Engineer: The target is a MaoC-like domain-containing protein from the Terrabacteria group: MIRNMNIGDSRSYERTISKADVLAFGTLTKDMNKAHFDEAYTQTTIFKKPIIHGMLLGSLFSKVFGLDYPGEGTIYCSQSLKFLKPAYPDEPLTVKVTVKDIILDKNRVIFTTEIFNKQEELILTGEAMLMPRKES

The starting binder is this nanobody: QVQLVESGGALVQPGGSLRLSCAASGFTISDYRTSWYRQAPGKEREWVAAITSGEGITSYEDSVKGRFTISRDDARNTVYLQMNSLKPEDTAVYYCARVDFTKSFAEKYWGQGTQVTVSS

Backbone model:
């Protein structure tokens, strides 16, 4: 698995988070902050409309790493997140992961992790460290 | 050589329609996301619509939804923007861009633009 990876390799995926998804995440985590649900309240803020939870956005990388690249058996070791711009439900997002570094003797891969909004602006950036499944 | 050439801009009355074309050469249009942007006088260039590589999933800025349709003709290597129910606010230079997400800030290669003027 790790031997087939190269620095600079990237994957990108289109994702849309619905208002129902935001409600489910808020209900599950008990994060019912008005910023995510209350249209009248958010009109008075810099956001102007309810926004997606930052941690819900960050969760989009987990599916990519665990199911696609590097794929099944991968352990998610760490993740940093910087929230640069708001994201809104029902608008397409581009989720991008790029191999930044490979540490063969420790079986670790470092990815740059990014999300872009429909206007092609960077809204979230960070790094992830993954431990891919060893070949058997 | 990579080129994008916009065409189809014109003077049109409010409520009218136009179809803009973005003809690509030097690369395969369906391998990349293509976006339309517009720039009104004295304003920053703003995103209008996009069509993704491959599958051709479309997206639109809220102010143009239901009025504008982006499409792609792979055989002609061309992306279109059909603009209906045009308003004076739609007056701008329209640019198409090839978008490359392999870079940190979605690198864009721009065409030269085509002028759309909506006035009575």
């Amino acid at each position: 698995m790790i031997r087939n990876m190269n620095i600079g390799d990237s994957r990108s995926y289109e994702r849309t988070i619905s208002k129902a998804d935001v409600l489910a995440f808020g209900t599950l985590t008990k994060d019912m902050n008005k910023a995510h649900f209350d249209e009248a309240y958010t009109q008075t803020t810099i956001f102007k409309k309810p926004i997606i939870h930052g941690m819900l956005l960050g969760s989009l990388f987990s599916k990519v790493f665990g199911l696609d690249y590097p794929g099944e058996g991968t352990i998610y070791c760490s993740q940093s997140l910087k929230f640069l711009k708001p994201a809104y439900p029902d608008e397409p997002l581009t989720v991008k992961v790029t191999v930044k570094d490979i540490i063969l003797d420790k079986n670790r891969v470092i990815f740059t992790t990014e999300i872009f909004n429909k206007q092609e602006e960077l809204i979230l950036t960070g790094e992830a460290m993954l431990m891919p499944r060893k070949e058997s | 050589q990579v080129q994008l050439v916009e065409s189809g801009g014109a003077l049109v009355q409010p409520g009218g329609s136009l179809r803009l074309s973005c003809a690509a050469s030097g690369f395969t249009i369906s391998d990349y996301r293509t976006s339309w942007y517009r720039q009104a006088p004295g304003k920053e260039r703003e995103w209008v619509a996009a069509i993704t590589s491959g599958e051709g999933i479309t997206s639109y800025e809220d102010s143009v939804k239901g009025r504008f349709t982006i499409s792609r003709d792979d055989a002609r290597n061309t992306v279109y923007l059909q603009m209906n129910s045009l308003k004076p606010e739609d007056t701008a230079v329209y640019y198409c861009a090839r978008v490359d997400f392999t870079k940190s800030f979605a690198e864009k290669y721009w065409g030269q633009g085509t002028q759309v003027t909506v006035s009575s």

Where do they meet?

Analyst: On the target's strands and an adjoining loop. That loop's Glu120 is surrounded by the binder's Arg33, Ser35, Tyr37, Val99 and Lys108, while its Lys118 meets the binder's Trp47, Tyr60 and Asp62. Numbering runs sequentially along each chain. All structures and outcomes here are computed predictions, not measurements.

Engineer: The first mutant changes Arg33 to His in CDR1. The arginine forms salt bridges with target Glu14 and Glu120 and hydrogen-bonds to the Lys118 backbone. What is the expected effect?

Analyst: It is expected to diminish binding. No reliable pose emerges. Histidine is shorter and mostly uncharged, so it probably cannot replace those salt bridges.

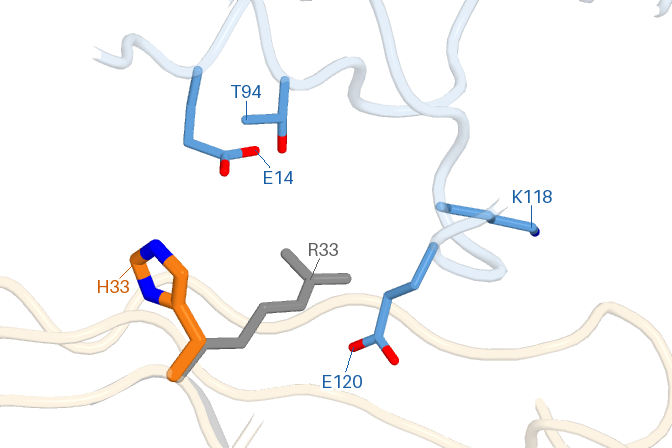
Arg33 to His, with the old side chain gray, the new one orange, and target Glu14, Thr94, Lys118 and Glu120 blue. The close-ups each come from a single predicted structure, whose polar contacts are dashed; some don't hold up in repeat predictions, and the text doesn't count them.

Engineer: In CDR3, Lys103 makes a backbone hydrogen bond to target Lys96. Does Lys103 to Pro favour binding or disfavour it?

Analyst: The prediction favours it, making this the current lead. Proline loses that bond and only grazes target Glu114, but binder Ser104 gains a backbone hydrogen bond to Glu114. Binder Phe101 and Ala106 now rest against target Glu120, while Phe105 leaves target Leu122. Proline may settle the loop into a better-fitting shape.

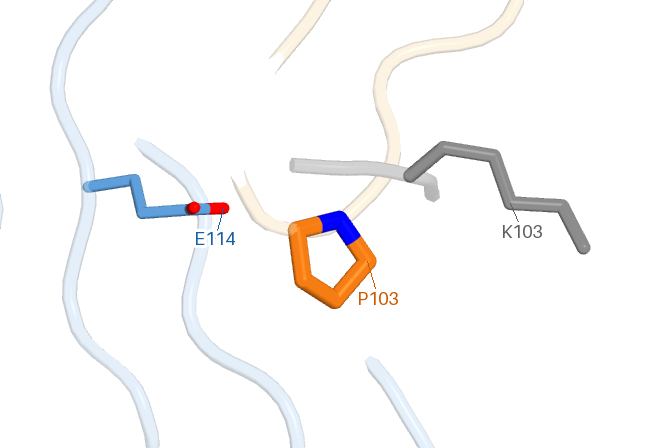
Lys103 to Pro, with target Glu114.

Engineer: Val99 in CDR3 sits against target Glu120. True or false: Val99 to Gln preserves binding.

Analyst: False; predicted binding is far weaker. The binder cannot be placed with confidence. A longer, polar side chain may disturb the crowded arrangement around Glu120.

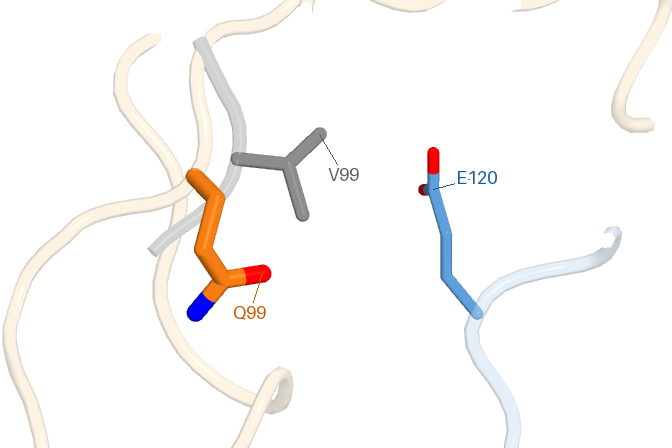
Val99 to Gln, with target Glu120.

Engineer: Ala106 in CDR3 also touches target Glu120. Is Ala106 to Ser harmful or helpful?

Analyst: Harmful in this design, the prediction says. There is no dependable pose to show why the added hydroxyl costs anything.

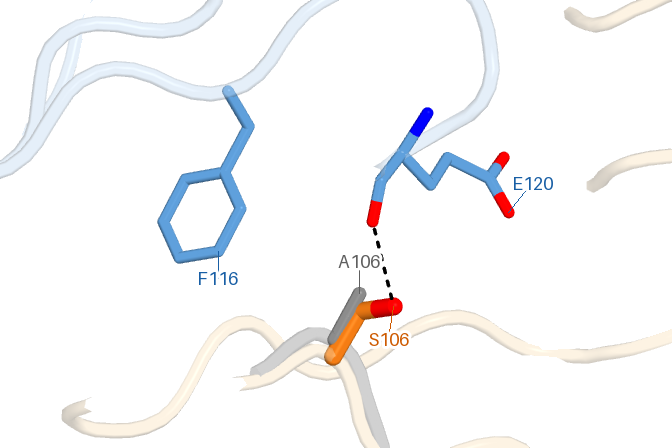
Ala106 to Ser, with target Phe116 and Glu120.

Engineer: Ser59 in CDR2 touches target Pro92. Phe101 in CDR3 lies against target Thr94, Phe116 and Glu120, with a backbone hydrogen bond to Lys96. Tell me whether Ser59 to Ala plus Phe101 to Leu affects binding.

Analyst: It seems to: predicted binding weakens. Both positions keep their contacts and Ala59 adds target Lys118, but binder Lys108 loses its packing against Glu120. Leucine may cover the patch less fully than a ring, though either edit could be responsible.

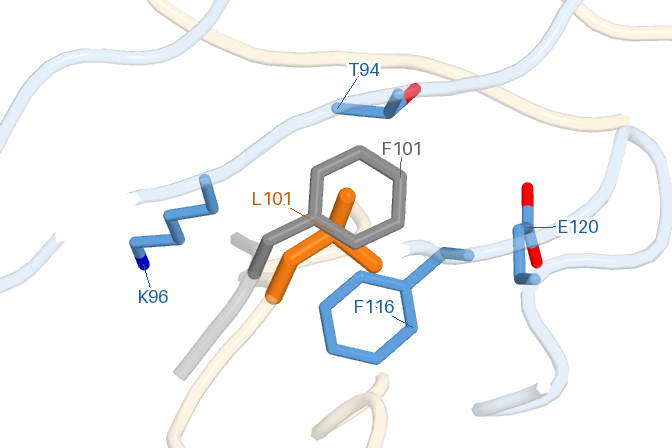
Phe101 to Leu, with target Thr94, Lys96, Phe116 and Glu120.

Engineer: With Ser59 to Arg alone, at that contact with target Pro92, does the binder hold on as well as before?

Analyst: No, it is predicted to hold on far less well. Its placement becomes uncertain. Arginine may be too bulky there, or be repelled by the target's nearby Lys118.

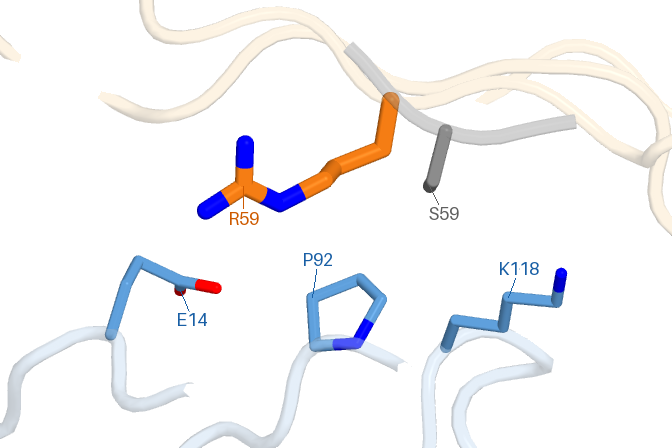
Ser59 to Arg, with target Glu14, Pro92 and Lys118.

Engineer: In the current lead, Arg33 pairs with target Glu120 and bonds to the Lys118 backbone. What should Arg33 to Gly do?

Analyst: It is expected to diminish binding greatly. No clear pose results. Glycine removes the side chain altogether, and together with histidine it suggests that this position needs arginine's reach and charge.

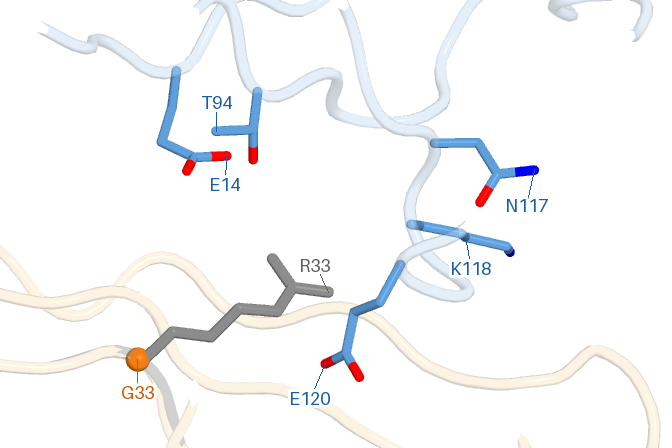
Arg33 to Gly, with target Glu14, Thr94, Asn117, Lys118 and Glu120.

Engineer: Binder Pro103 grazes target Glu114, and the Ser104 backbone bonds to it. Does Pro103 to Arg with Ser104 to Pro favour binding or disfavour it?

Analyst: The pair disfavours it, as modelled. The new contacts are uncertain. Proline at 104 has no amide hydrogen to donate to Glu114, and losing proline at 103 may reshape the loop, but the effects cannot be separated.

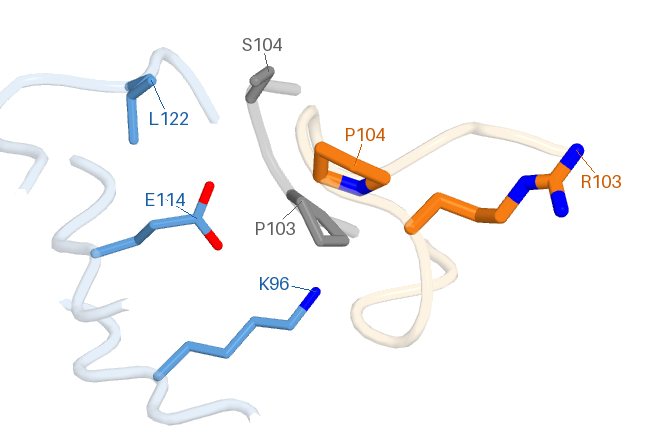
Pro103 to Arg and Ser104 to Pro, with target Lys96, Glu114 and Leu122.

Engineer: Phe105 in CDR3 now only brushes target Phe116. True or false: Phe105 to Thr preserves binding.

Analyst: True, and predicted binding even improves, so this becomes the current lead. Threonine brushes Phe116 just as lightly, which leaves the gain unexplained by contacts.

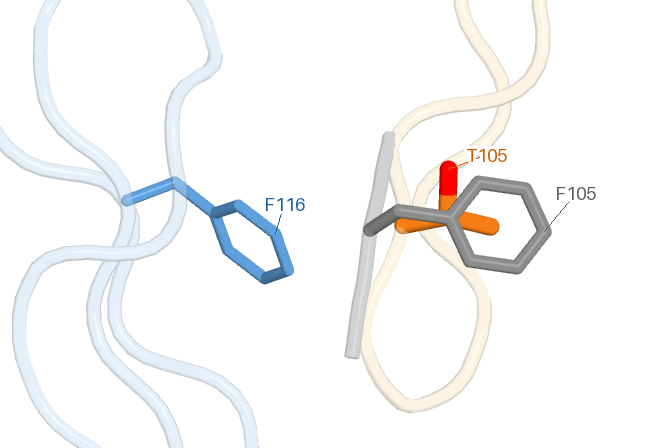
Phe105 to Thr, with target Phe116.

Engineer: Thr52 in CDR2 rests against target Glu14. Is Thr52 to Ser harmful or helpful?

Analyst: Neither; it is computed to be roughly neutral, and Thr52 stays. Serine keeps the contact, and binder Arg33 regains its salt bridge with Glu14. The methyl group appears dispensable.

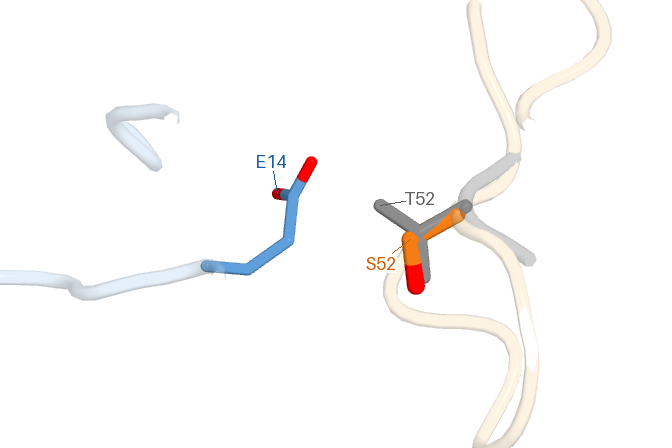
Thr52 to Ser, with target Glu14.

Engineer: Binder Phe101 covers target Thr94, Phe116 and Glu120, and Lys108 in CDR3 forms a salt bridge with Glu120. Tell me whether Phe101 to Pro with Lys108 to Val affects binding.

Analyst: It seems to: predicted binding falls sharply. No trustworthy pose remains. The pair removes a ring, a backbone amide hydrogen and a positive charge, any of which could matter.

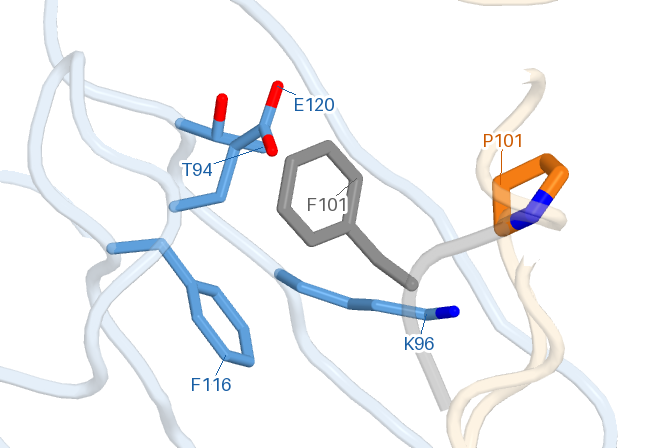
Phe101 to Pro, with target Thr94, Lys96, Phe116 and Glu120.

Engineer: With only Phe101 to Trp, on that same patch, does the binder hold on as well as the current lead?

Analyst: No, it is predicted to hold on less well. Tryptophan keeps the contacts and adds packing against target Lys96, but binder Ser59 loses target Pro92. The larger ring may shift how the binder sits.

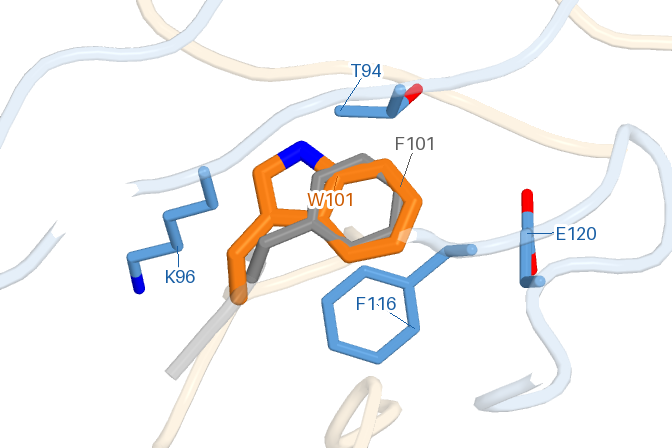
Phe101 to Trp, with target Thr94, Lys96, Phe116 and Glu120.

Engineer: Binder Ser104 bonds to target Glu114 through its backbone. What is the expected effect of Ser104 to Gly?

Analyst: It is expected to enhance binding, and joins the current lead. The bond persists, while binder Pro103 gains packing against target Thr98, and binder Ala106 against target Phe116. The loop seems to settle closer to the strands.

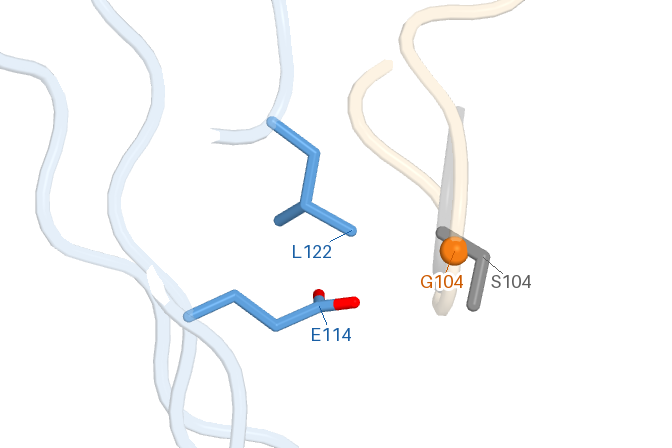
Ser104 to Gly, with target Glu114 and Leu122.

Engineer: In CDR3, Thr102 skims target Lys96, Glu114 and Phe116, while Glu107 has no lasting contact. Does Thr102 to Ile with Glu107 to Lys favour binding or disfavour it?

Analyst: The prediction favours it, and both edits are carried forward. Ile102 skims Glu114 and Phe116, Lys107 finds no steady partner, and binder Phe101 loses some packing against Lys96, so contacts do not explain the gain. Added positive charge may suit this glutamate-rich site, but neither edit can be credited alone.

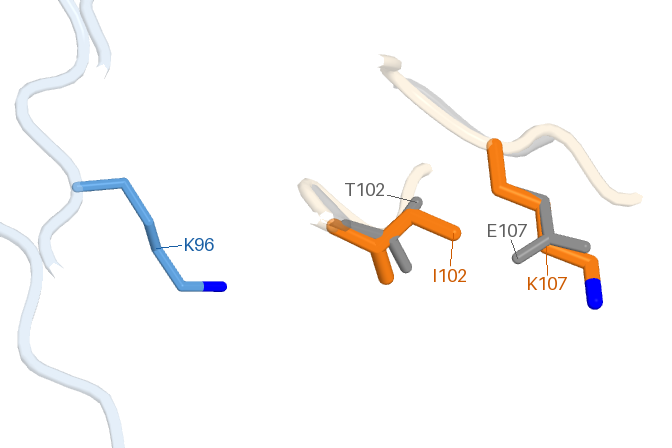
Thr102 to Ile and Glu107 to Lys, with target Lys96.

Engineer: Binder Gly104 holds the backbone bond to target Glu114. True or false: Gly104 to Arg preserves binding.

Analyst: True; it is predicted to bind about as well, and glycine stays. The bond survives, and binder Ile57 gains contact with target Glu14. The backbone seems to matter more than side-chain size here, so smallness alone cannot explain glycine's advantage over serine.

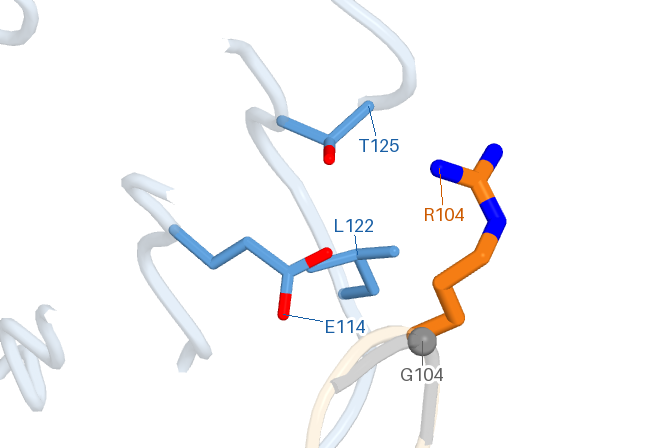
Gly104 to Arg, with target Glu114, Leu122 and Thr125.

Engineer: Binder Ala106 now touches both target Phe116 and Glu120. Is Ala106 to Ser harmful or helpful in this setting?

Analyst: Neither; it is modelled as roughly neutral, and alanine stays. Serine still lies against Glu120 and trades the Phe116 contact for a hydrogen bond to the Glu120 backbone. Given its earlier cost, this edit's effect probably depends on the surrounding loop.

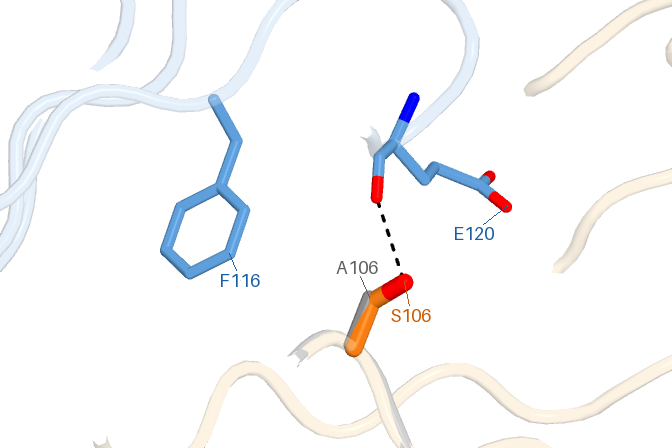
Ala106 to Ser, with target Phe116 and Glu120.

Engineer: Binder Phe101 and Ala106 share contacts with target Phe116 and Glu120. Tell me whether Phe101 to Ser with Ala106 to Asp affects binding.

Analyst: It seems to: predicted binding is much weaker. The pose is unresolved. Serine gives up the ring's packing and aspartate would put a negative charge beside Glu120; either or both could be the cause.

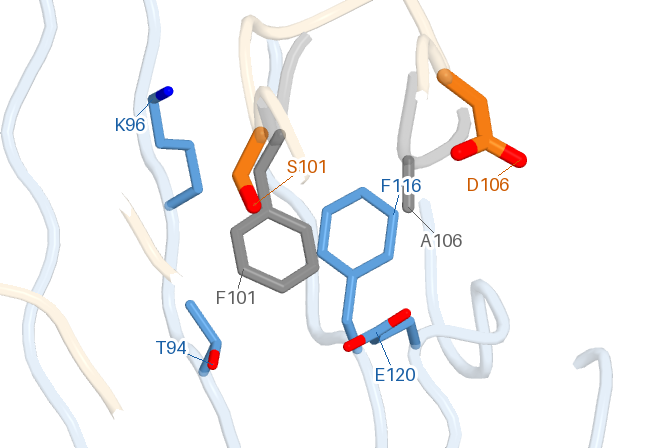
Phe101 to Ser and Ala106 to Asp, with target Thr94, Lys96, Phe116 and Glu120.

Engineer: Which design ranks best overall?

Analyst: The one carrying Thr102 to Ile, Lys103 to Pro, Ser104 to Gly, Phe105 to Thr and Glu107 to Lys, all in CDR3. Its interface is confidently modelled, and it is predicted to bind far better than the start. Its sequence is: QVQLVESGGALVQPGGSLRLSCAASGFTISDYRTSWYRQAPGKEREWVAAITSGEGITSYEDSVKGRFTISRDDARNTVYLQMNSLKPEDTAVYYCARVDFIPGTAKKYWGQGTQVTVSS

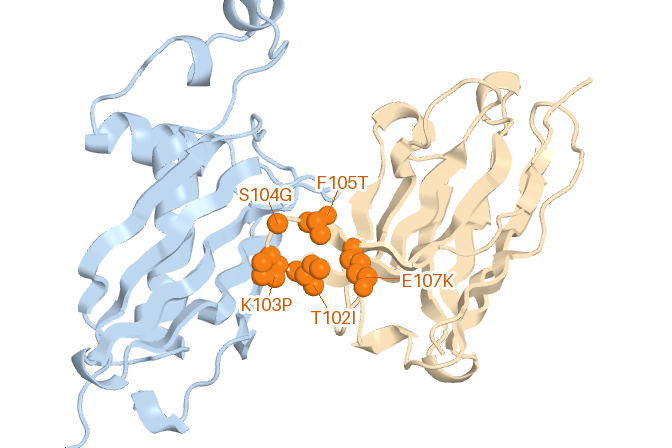
The whole final complex, with the target pale blue, the binder pale orange and side chains that differ from the start as orange spheres.

Engineer: What does this target want from a binder?

Analyst: The predictions favour enclosing target Glu120 with positive charge from Arg33 and Lys108, hydrogen bonds from Ser35 and Tyr37, and compact packing from Val99 and Ala106. The binder's Trp47, Tyr60 backbone and Asp62 hold target Lys118, although no mutant tests them.

Along the target's strands, they favour phenylalanine at binder position 101 over Thr94 and Phe116, proline at 103, and a backbone at 104 that can bond to Glu114. Threonine at 105 and the Ile102 and Lys107 pair also help, despite little direct contact.

They argue against shortening Arg33, or placing arginine at 59, glutamine at 99 or tryptophan at 101. Smaller residues at 101, proline at 104, aspartate at 106 and loss of Lys108 also look risky, though that evidence comes only from paired edits.